# A nanobody against a Eubacteriales HTH domain-containing protein

An asparagine near the end of the target's first helix lay at the heart of the modelled site, met by both the backbone and the side chains of the nanobody's CDR3. The target was an HTH (helix-turn-helix) domain-containing protein from Eubacteriales.

Target sequence: MEIFTSALYNALGVGHKNAQTRRELCKRLGCSDRMLRKGIEILRLDYAILSRDDGKGYYLPETTDAGRADAKRWSKRQDRRVQAIRAAQAGALKFATGWKEPKGIYGQISMFRDGGQRDGEGTEGKRKARRA

Starting nanobody: EVQLVESGGGLVQPGGSLTLSCAASGSISSFNIMAWYRQAPGKKRELVAGIFSGGGTEYMDSVKGRFTISRDNAKNSVYLQMNSLRAEDTAVYYCAAFKFRSGSGGPAPQYWGQGTLVTVSS

The predicted pose of the binder on its target:
Amino acid sequence: MEIFTSALYNALGVGHKNAQTRRELCKRLGCSDRMLRKGIEILRLDYAILSRDDGKGYYLPETTDAGRADAKRWSKRQDRRVQAIRAAQAGALKFATGWKEPKGIYGQISMFRDGGQRDGEGTEGKRKARRA
Amino acid sequence: EVQLVESGGGLVQPGGSLTLSCAASGSISSFNIMAWYRQAPGKKRELVAGIFSGGGTEYMDSVKGRFTISRDNAKNSVYLQMNSLRAEDTAVYYCAAFKFRSGSGGPAPQYWGQGTLVTVSS
Repeated sequence: MEIFTSALYNALGVGHKNAQTRRELCKRLGCSDRMLRKGIEILRLDYAILSRDDGKGYYLPETTDAGRADAKRWSKRQDRRVQAIRAAQAGALKFATGWKEPKGIYGQISMFRDGGQRDGEGTEGKRKARRA
Repeated sequence: EVQLVESGGGLVQPGGSLTLSCAASGSISSFNIMAWYRQAPGKKRELVAGIFSGGGTEYMDSVKGRFTISRDNAKNSVYLQMNSLRAEDTAVYYCAAFKFRSGSGGPAPQYWGQGTLVTVSS
């Protein structure tokens, strides 16, 4: 694994402009996508490996104030993704406890579920804005 | 630019041995990693063995104890000694050379040979 992760780390370009897709890196390194993703995972334990906002490439941050700011922005994006993942699981966790799903616009497709009545949602209680 | 040329492939019986050679057109002392990869028909290319410029080696699990990688900087060559060959070792074997990045900027270069076929069959 050290040979592969060393080759991978050195195949990465420095700076956002030098980002390379997983496909490009696999071609350069002669490896599968699974092996590449494993190598990135291992290297990220000790090294900053950033990705572009569009998700289309990996790169190393510059060892400058600009590079440190870039790594900070990347880290904040990961925080938001973690929070989004937690928010996304809320419905499943509630369902697992036996919670009755509210009758929103999708529940209205099944409006005959309780003899045609609507409840829980309330015309006011509508949707919360959005993410947690 | 560096060119890598593999040789030494061929047909061998199970349990047999082969030595693969990789000749470089330039000095190999500037490469931090020299490696052998292989690709069997219908499969993805995989790292078989690698050697750092400092002499440290690494092998895939299935070849440990059977294969030995070595380098000879004076001859600009890298070798793979393959012993106790099995049918699953049948593949095209590729030599690869990688540099470490020596500064900021673009990625360090990678070089690949054209491959040499090893067939292990009764």

All structures were computed rather than measured, so every effect on binding is a prediction. Numbering is sequential along each chain and follows no antibody scheme.

That asparagine was target Asn10. To one side, the binder's CDR1 and CDR2 covered the start of the helix; to the other, CDR3 and the framework met target Arg28, Leu29 and Gly30. Each step made one change to the incumbent, the best binder so far, and was compared with it.

## CDR3 and the face of the first helix

Step 1 made Gly106Leu in CDR3, where the glycine had grazed target Gly13 and Asn18. The change was expected to hurt badly, and the starting design remained the incumbent. No reliable pose emerged. Leucine may have restricted the loop's shape, but such faint contacts did not explain the result.

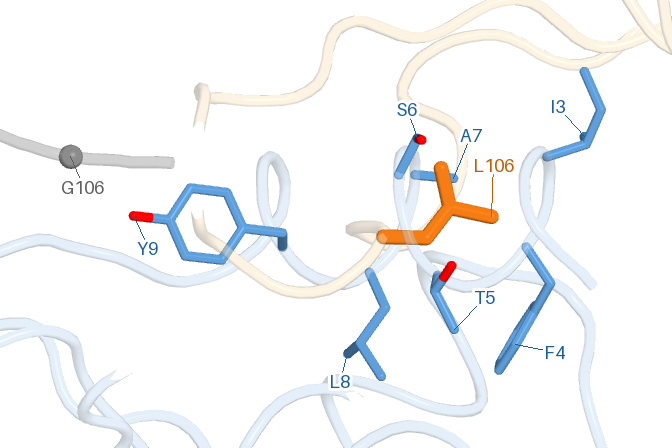
Gly106Leu laid onto the incumbent's pose, with the old residue gray, the new one orange and target Ile3 through Tyr9 blue. These views use one predicted model apiece and draw its polar contacts as dashes; the text counts only contacts that most of the models share.

In step 2, Phe52Arg replaced a CDR2 ring that had rested against target Glu2, Ile3 and Ser6. This was expected to hurt severely, and the binder could not be placed with confidence. Although arginine might have paired with Glu2, the helix face probably suited a broad, nonpolar ring better.

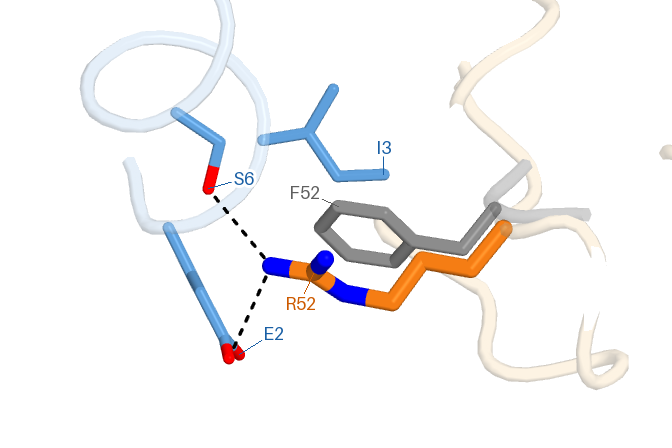
Phe52Arg beside target Glu2, Ile3 and Ser6.

Step 3, Ile33Gly, removed a CDR1 side chain lying against target Ile3, Ser6 and Ala7. Its removal was expected to hurt greatly. The pose became uncertain, plausibly because glycine left this largely nonpolar patch uncovered.

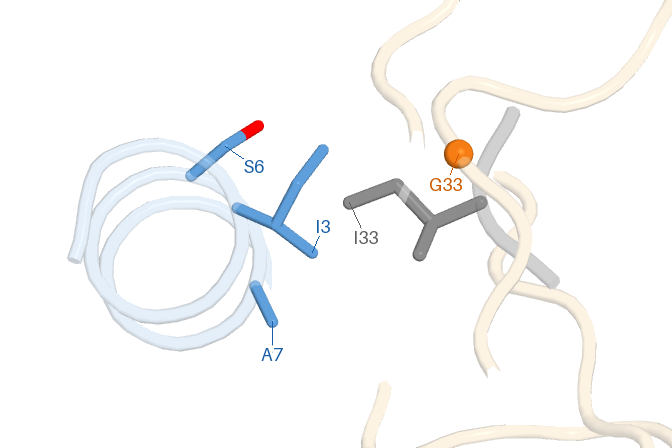
Ile33Gly with target Ile3, Ser6 and Ala7.

Binder Lys99, in CDR3, had only brushed target Asn10 before step 4 introduced Lys99Leu. The swap was expected to hurt a great deal, and it gave no dependable complex. So light a contact offered no clear explanation.

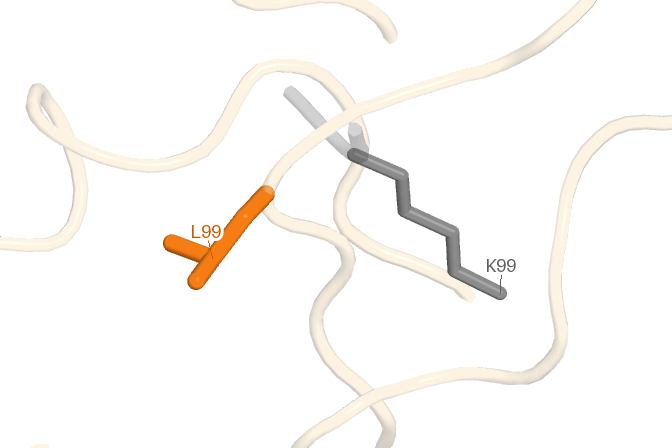
Lys99Leu, with no target residue near enough to draw.

Step 5 tried Ile33Leu at the position covering target Ile3, Ser6 and Ala7. Conservative as it was, the change was expected to hurt badly, leaving the pose unresolved. Together with the glycine variant, it suggested that the patch needed isoleucine's particular branched shape as well as its bulk.

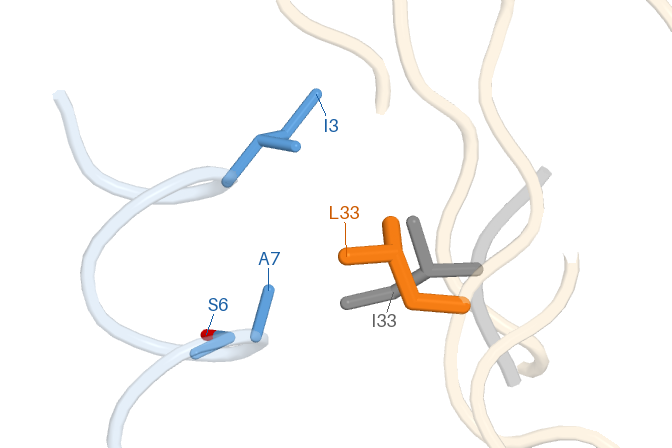
Ile33Leu facing target Ile3, Ser6 and Ala7.

## The two ends of the first helix

Step 6 made Arg101Trp in CDR3. The arginine had hydrogen-bonded to the backbone of target Tyr9, Asn10 and Leu12 and leaned on Asn10 and Val14, while its own backbone also bonded to Asn10. Tryptophan was expected to hurt severely, and no trustworthy pose followed. A helix ends in exposed carbonyls, and an indole probably could not cap them as arginine's several donors had.

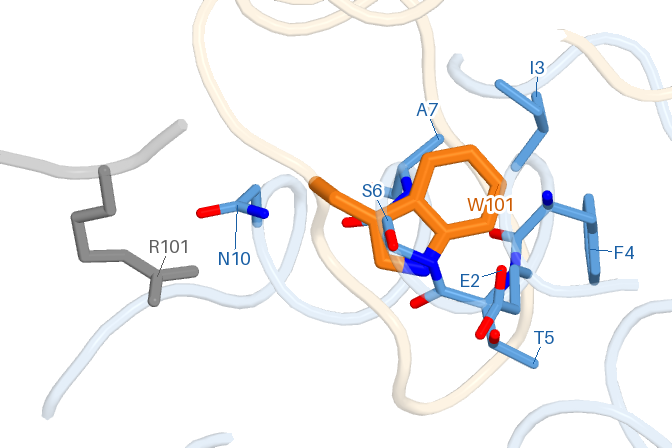
Arg101Trp overlaid on the incumbent's pose, with target Glu2 through Ala7 and Asn10.

At the other end of the helix, step 7 made Glu58His in CDR2. The glutamate had touched target Met1, Glu2 and Ile3 and hydrogen-bonded to their backbone. The change was expected to hurt greatly, and the binder's placement was unclear. The free amide groups at the start of a helix favor a negative partner, which histidine likely failed to supply.

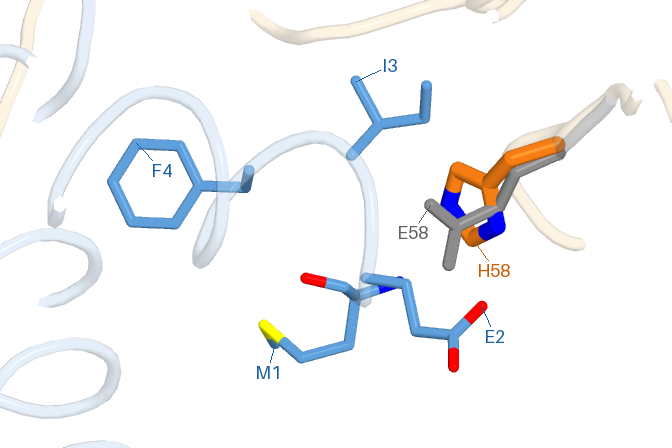
Glu58His laid onto the incumbent's pose near target Met1 through Phe4.

Step 8, Gly103Arg, altered a CDR3 residue with no lasting target contact. It was expected to hurt badly and yielded no convincing pose. The loop may have needed glycine's flexibility here, though contacts could not settle the cause.

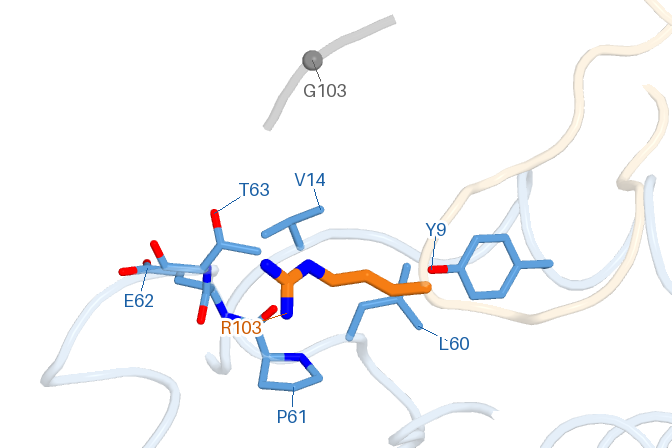
Gly103Arg overlaid on the incumbent's pose, with target Tyr9, Val14 and Leu60 through Thr63.

In step 9, Glu58Asp shortened the side chain bonded to the backbone of target Met1, Glu2 and Ile3. This was expected to make little difference, so the incumbent kept glutamate. Aspartate bonded to the Glu2 backbone and touched Ile3. Binder Leu47 gained contact with target Phe4, while binder Trp112 lost its bond to the target Arg28 backbone. Keeping the carboxylate apparently sufficed, even with less reach.

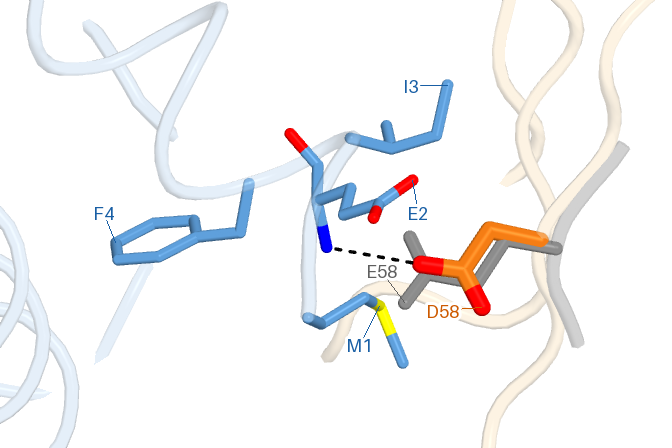
Glu58Asp beside target Met1, Glu2, Ile3 and Phe4.

## CDR3 around target Asn10

Step 10 made Ala108Gly, where the alanine had sat against target Asn10 and shared a backbone-to-backbone hydrogen bond with it. Losing the methyl group was expected to hurt severely. No firm pose was found; glycine can form the same bond, but its freedom may have loosened this stretch of loop.

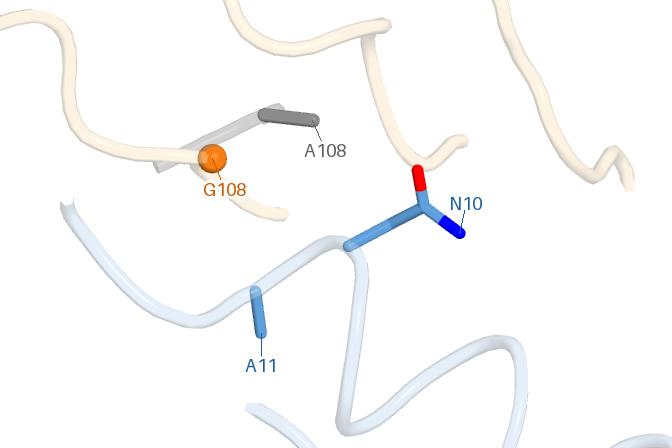
Ala108Gly with target Asn10 and Ala11.

Step 11 introduced Arg101Phe at the residue bonded to the backbone of target Tyr9, Asn10 and Leu12. Like tryptophan, phenylalanine was expected to hurt greatly and left the complex ill defined. Its ring has no hydrogen-bond donor, which supported the inference that bulk could not replace arginine's polar cap.

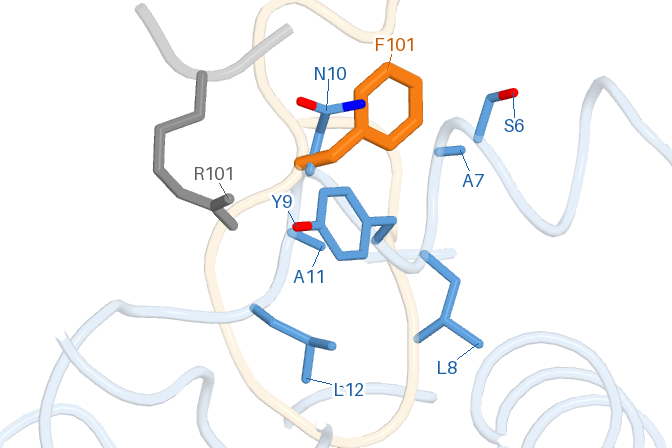
Arg101Phe laid onto the incumbent's pose, with target Ser6 through Leu12.

In step 12, Phe100Ser exchanged a ring resting on target Asn10 for a small polar group. The exchange was expected to hurt badly, and the starting design stayed in place. The pose was unreliable, perhaps because serine was too small to cover Asn10 or support the loop.

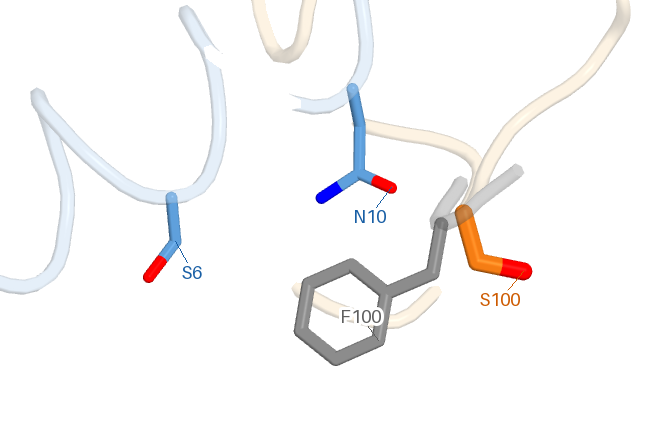
Phe100Ser overlaid on the incumbent's pose near target Ser6 and Asn10.

## CDR3 from target Arg28 to the first helix

Step 13 made Gln110Val, where the glutamine had both touched and hydrogen-bonded to target Arg28. Valine was expected to help, and this variant became the incumbent. It kept the contact without the bond, and the backbone of binder Ala108 now bonded to Arg28. Binder Pro107 lost contact with Arg28, and binder Arg101 lost its bond to the target Asn10 backbone. Valine favors extended strands and may have steadied the base of CDR3, letting Arg28 engage the main chain.

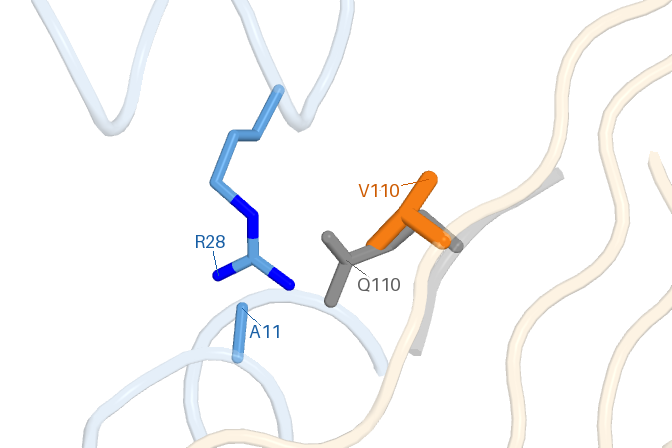
Gln110Val beside target Ala11 and Arg28.

Step 14 added Ser102Asp at a CDR3 position that had made no persistent contact with the target. This too was expected to help, and it was carried forward with Val110. Aspartate made no steady contact either, so the interface did not explain the gain. An effect on loop shape or overall charge was possible.

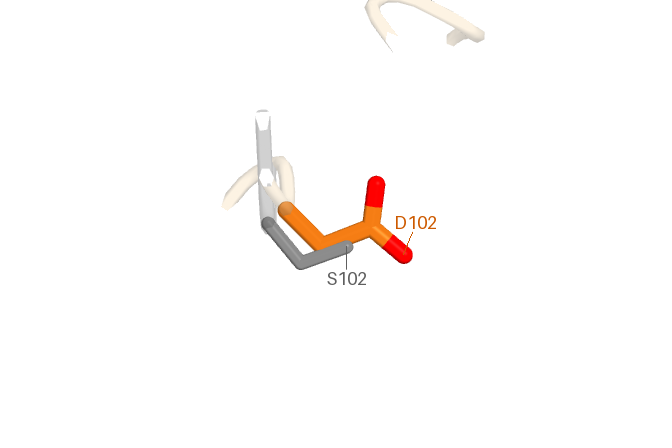
Ser102Asp, with no target residue close enough to show.

Step 15 tested Phe100Met, replacing the ring that lay against target Asn10. The change was expected neither to help nor to hurt appreciably, and phenylalanine stayed. Methionine preserved the contact, although binder Lys44 no longer touched target Ser32. Set beside serine, which was tried on an earlier incumbent, it suggested that nonpolar bulk mattered more than aromaticity.

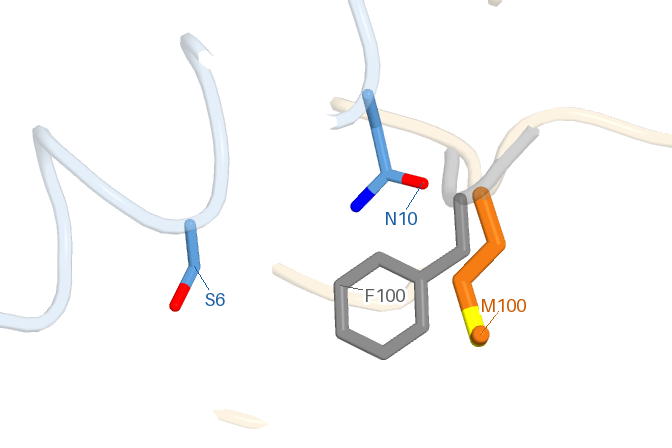
Phe100Met with target Ser6 and Asn10.

## The target's amino terminus

Step 16 made Glu58Leu. In this incumbent, the glutamate had bonded to the backbone of target Met1, Glu2 and Ile3 and touched Met1 and Ile3. Leucine was expected to hurt severely and was not kept. It lay against Glu2 and Ile3 without hydrogen bonds. Binder Ile33, Lys44 and Phe52 lost contact with target Ile3, Ser32 and Glu2, respectively. Binder Asn32 and the Lys99 backbone gained bonds to target Asn10, and binder Leu47 reached target Phe4, apparently without compensating. All the variants at this position pointed to an acidic cap for the helix.

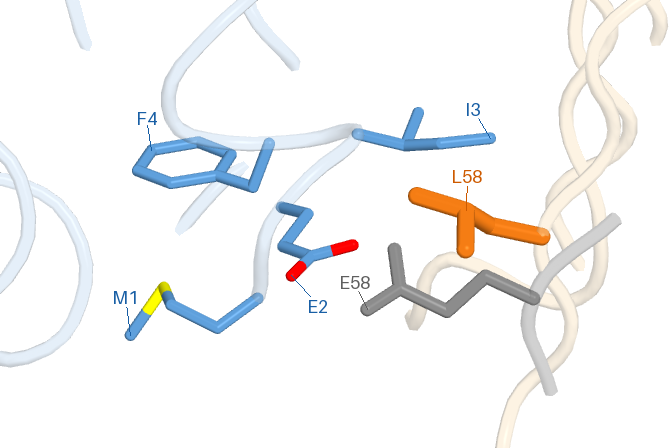
Glu58Leu beside target Met1 through Phe4.

## CDR3 along the target's loop and flanking helices

Step 17 made Gly106Leu again, now alongside Val110 and Asp102, with the glycine still skimming target Gly13 and Asn18. This time it was expected to help, and it joined the incumbent. Leucine itself only grazed the same residues, but neighboring Pro107 gained contacts with target Leu12 and Asn18. The likely benefit was a better-seated loop. The reversal from step 1 suggested that leucine depended on one or both of the intervening changes.

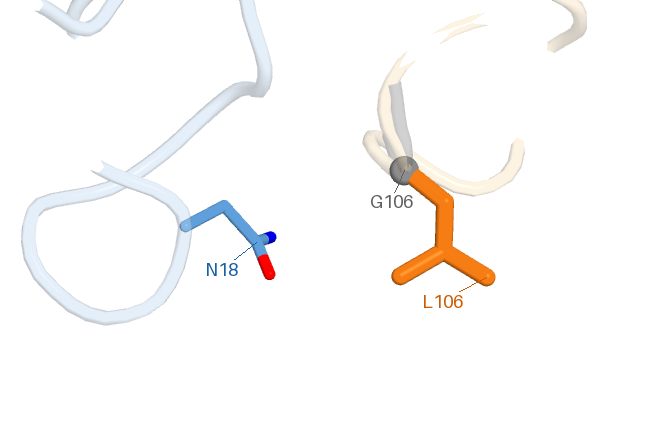
Gly106Leu near target Asn18.

Step 18 introduced Ala108Leu. The alanine had rested on target Asn10, with its backbone bonded to both the Asn10 backbone and target Arg28. The larger residue was expected to hurt greatly, so alanine stayed. Leucine retained only the Arg28 bond. Binder Phe100 lost contact with target Asn10, as did binder Pro107 with target Leu12. Binder Arg101 traded its backbone's bond to Asn10 for a side-chain bond to the Asn10 backbone, and the binder Lys99 backbone gained a bond to Asn10. Leucine probably crowded a spot where glycine had offered too little support.

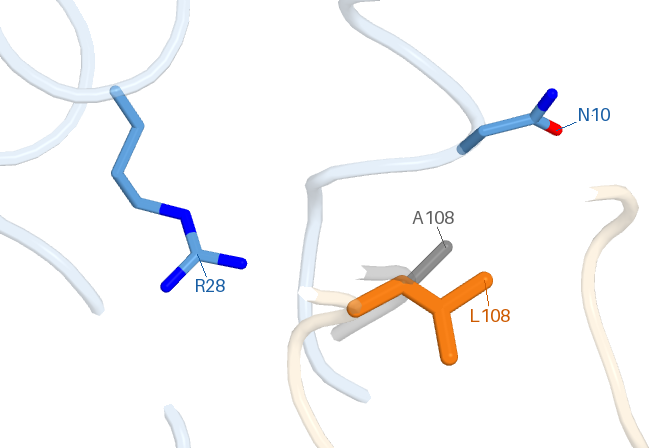
Ala108Leu with target Asn10 and Arg28.

## The whole interface

The best design carried Ser102Asp/Gly106Leu/Gln110Val. Together these changes were expected to help greatly relative to the start, and the interface was predicted with moderate confidence.

Final nanobody: EVQLVESGGGLVQPGGSLTLSCAASGSISSFNIMAWYRQAPGKKRELVAGIFSGGGTEYMDSVKGRFTISRDNAKNSVYLQMNSLRAEDTAVYYCAAFKFRDGSGLPAPVYWGQGTLVTVSS

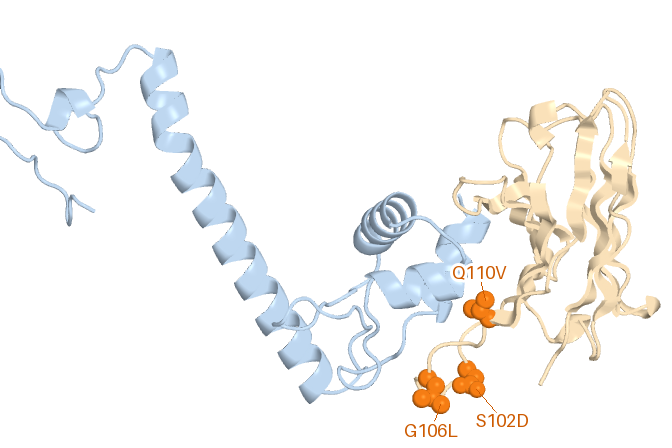
The final complex, with the target pale blue, the binder pale orange and the side chains of Ser102Asp/Gly106Leu/Gln110Val as orange spheres.

The predictions favored a binder that capped both ends of the target's first helix, with glutamate or aspartate at binder position 58 for its start and arginine at 101 for its end. Between the caps, they favored binder Ile33 and Phe52 on the helix face, a large nonpolar residue such as phenylalanine or methionine at 100, and a compact alanine at 108, its backbone bridging target Asn10 and Arg28. Valine was preferred at binder position 110 and aspartate at 102, with leucine at 106 favored only in the design that already held both.

In the binder, the predictions argued against aromatic replacements for Arg101, nonacidic residues at 58, arginine at 52, serine at 100, and either glycine or leucine at 33 or 108. They also favored keeping Lys99 and Gly103, where having little contact with the target did not make a residue safe to change.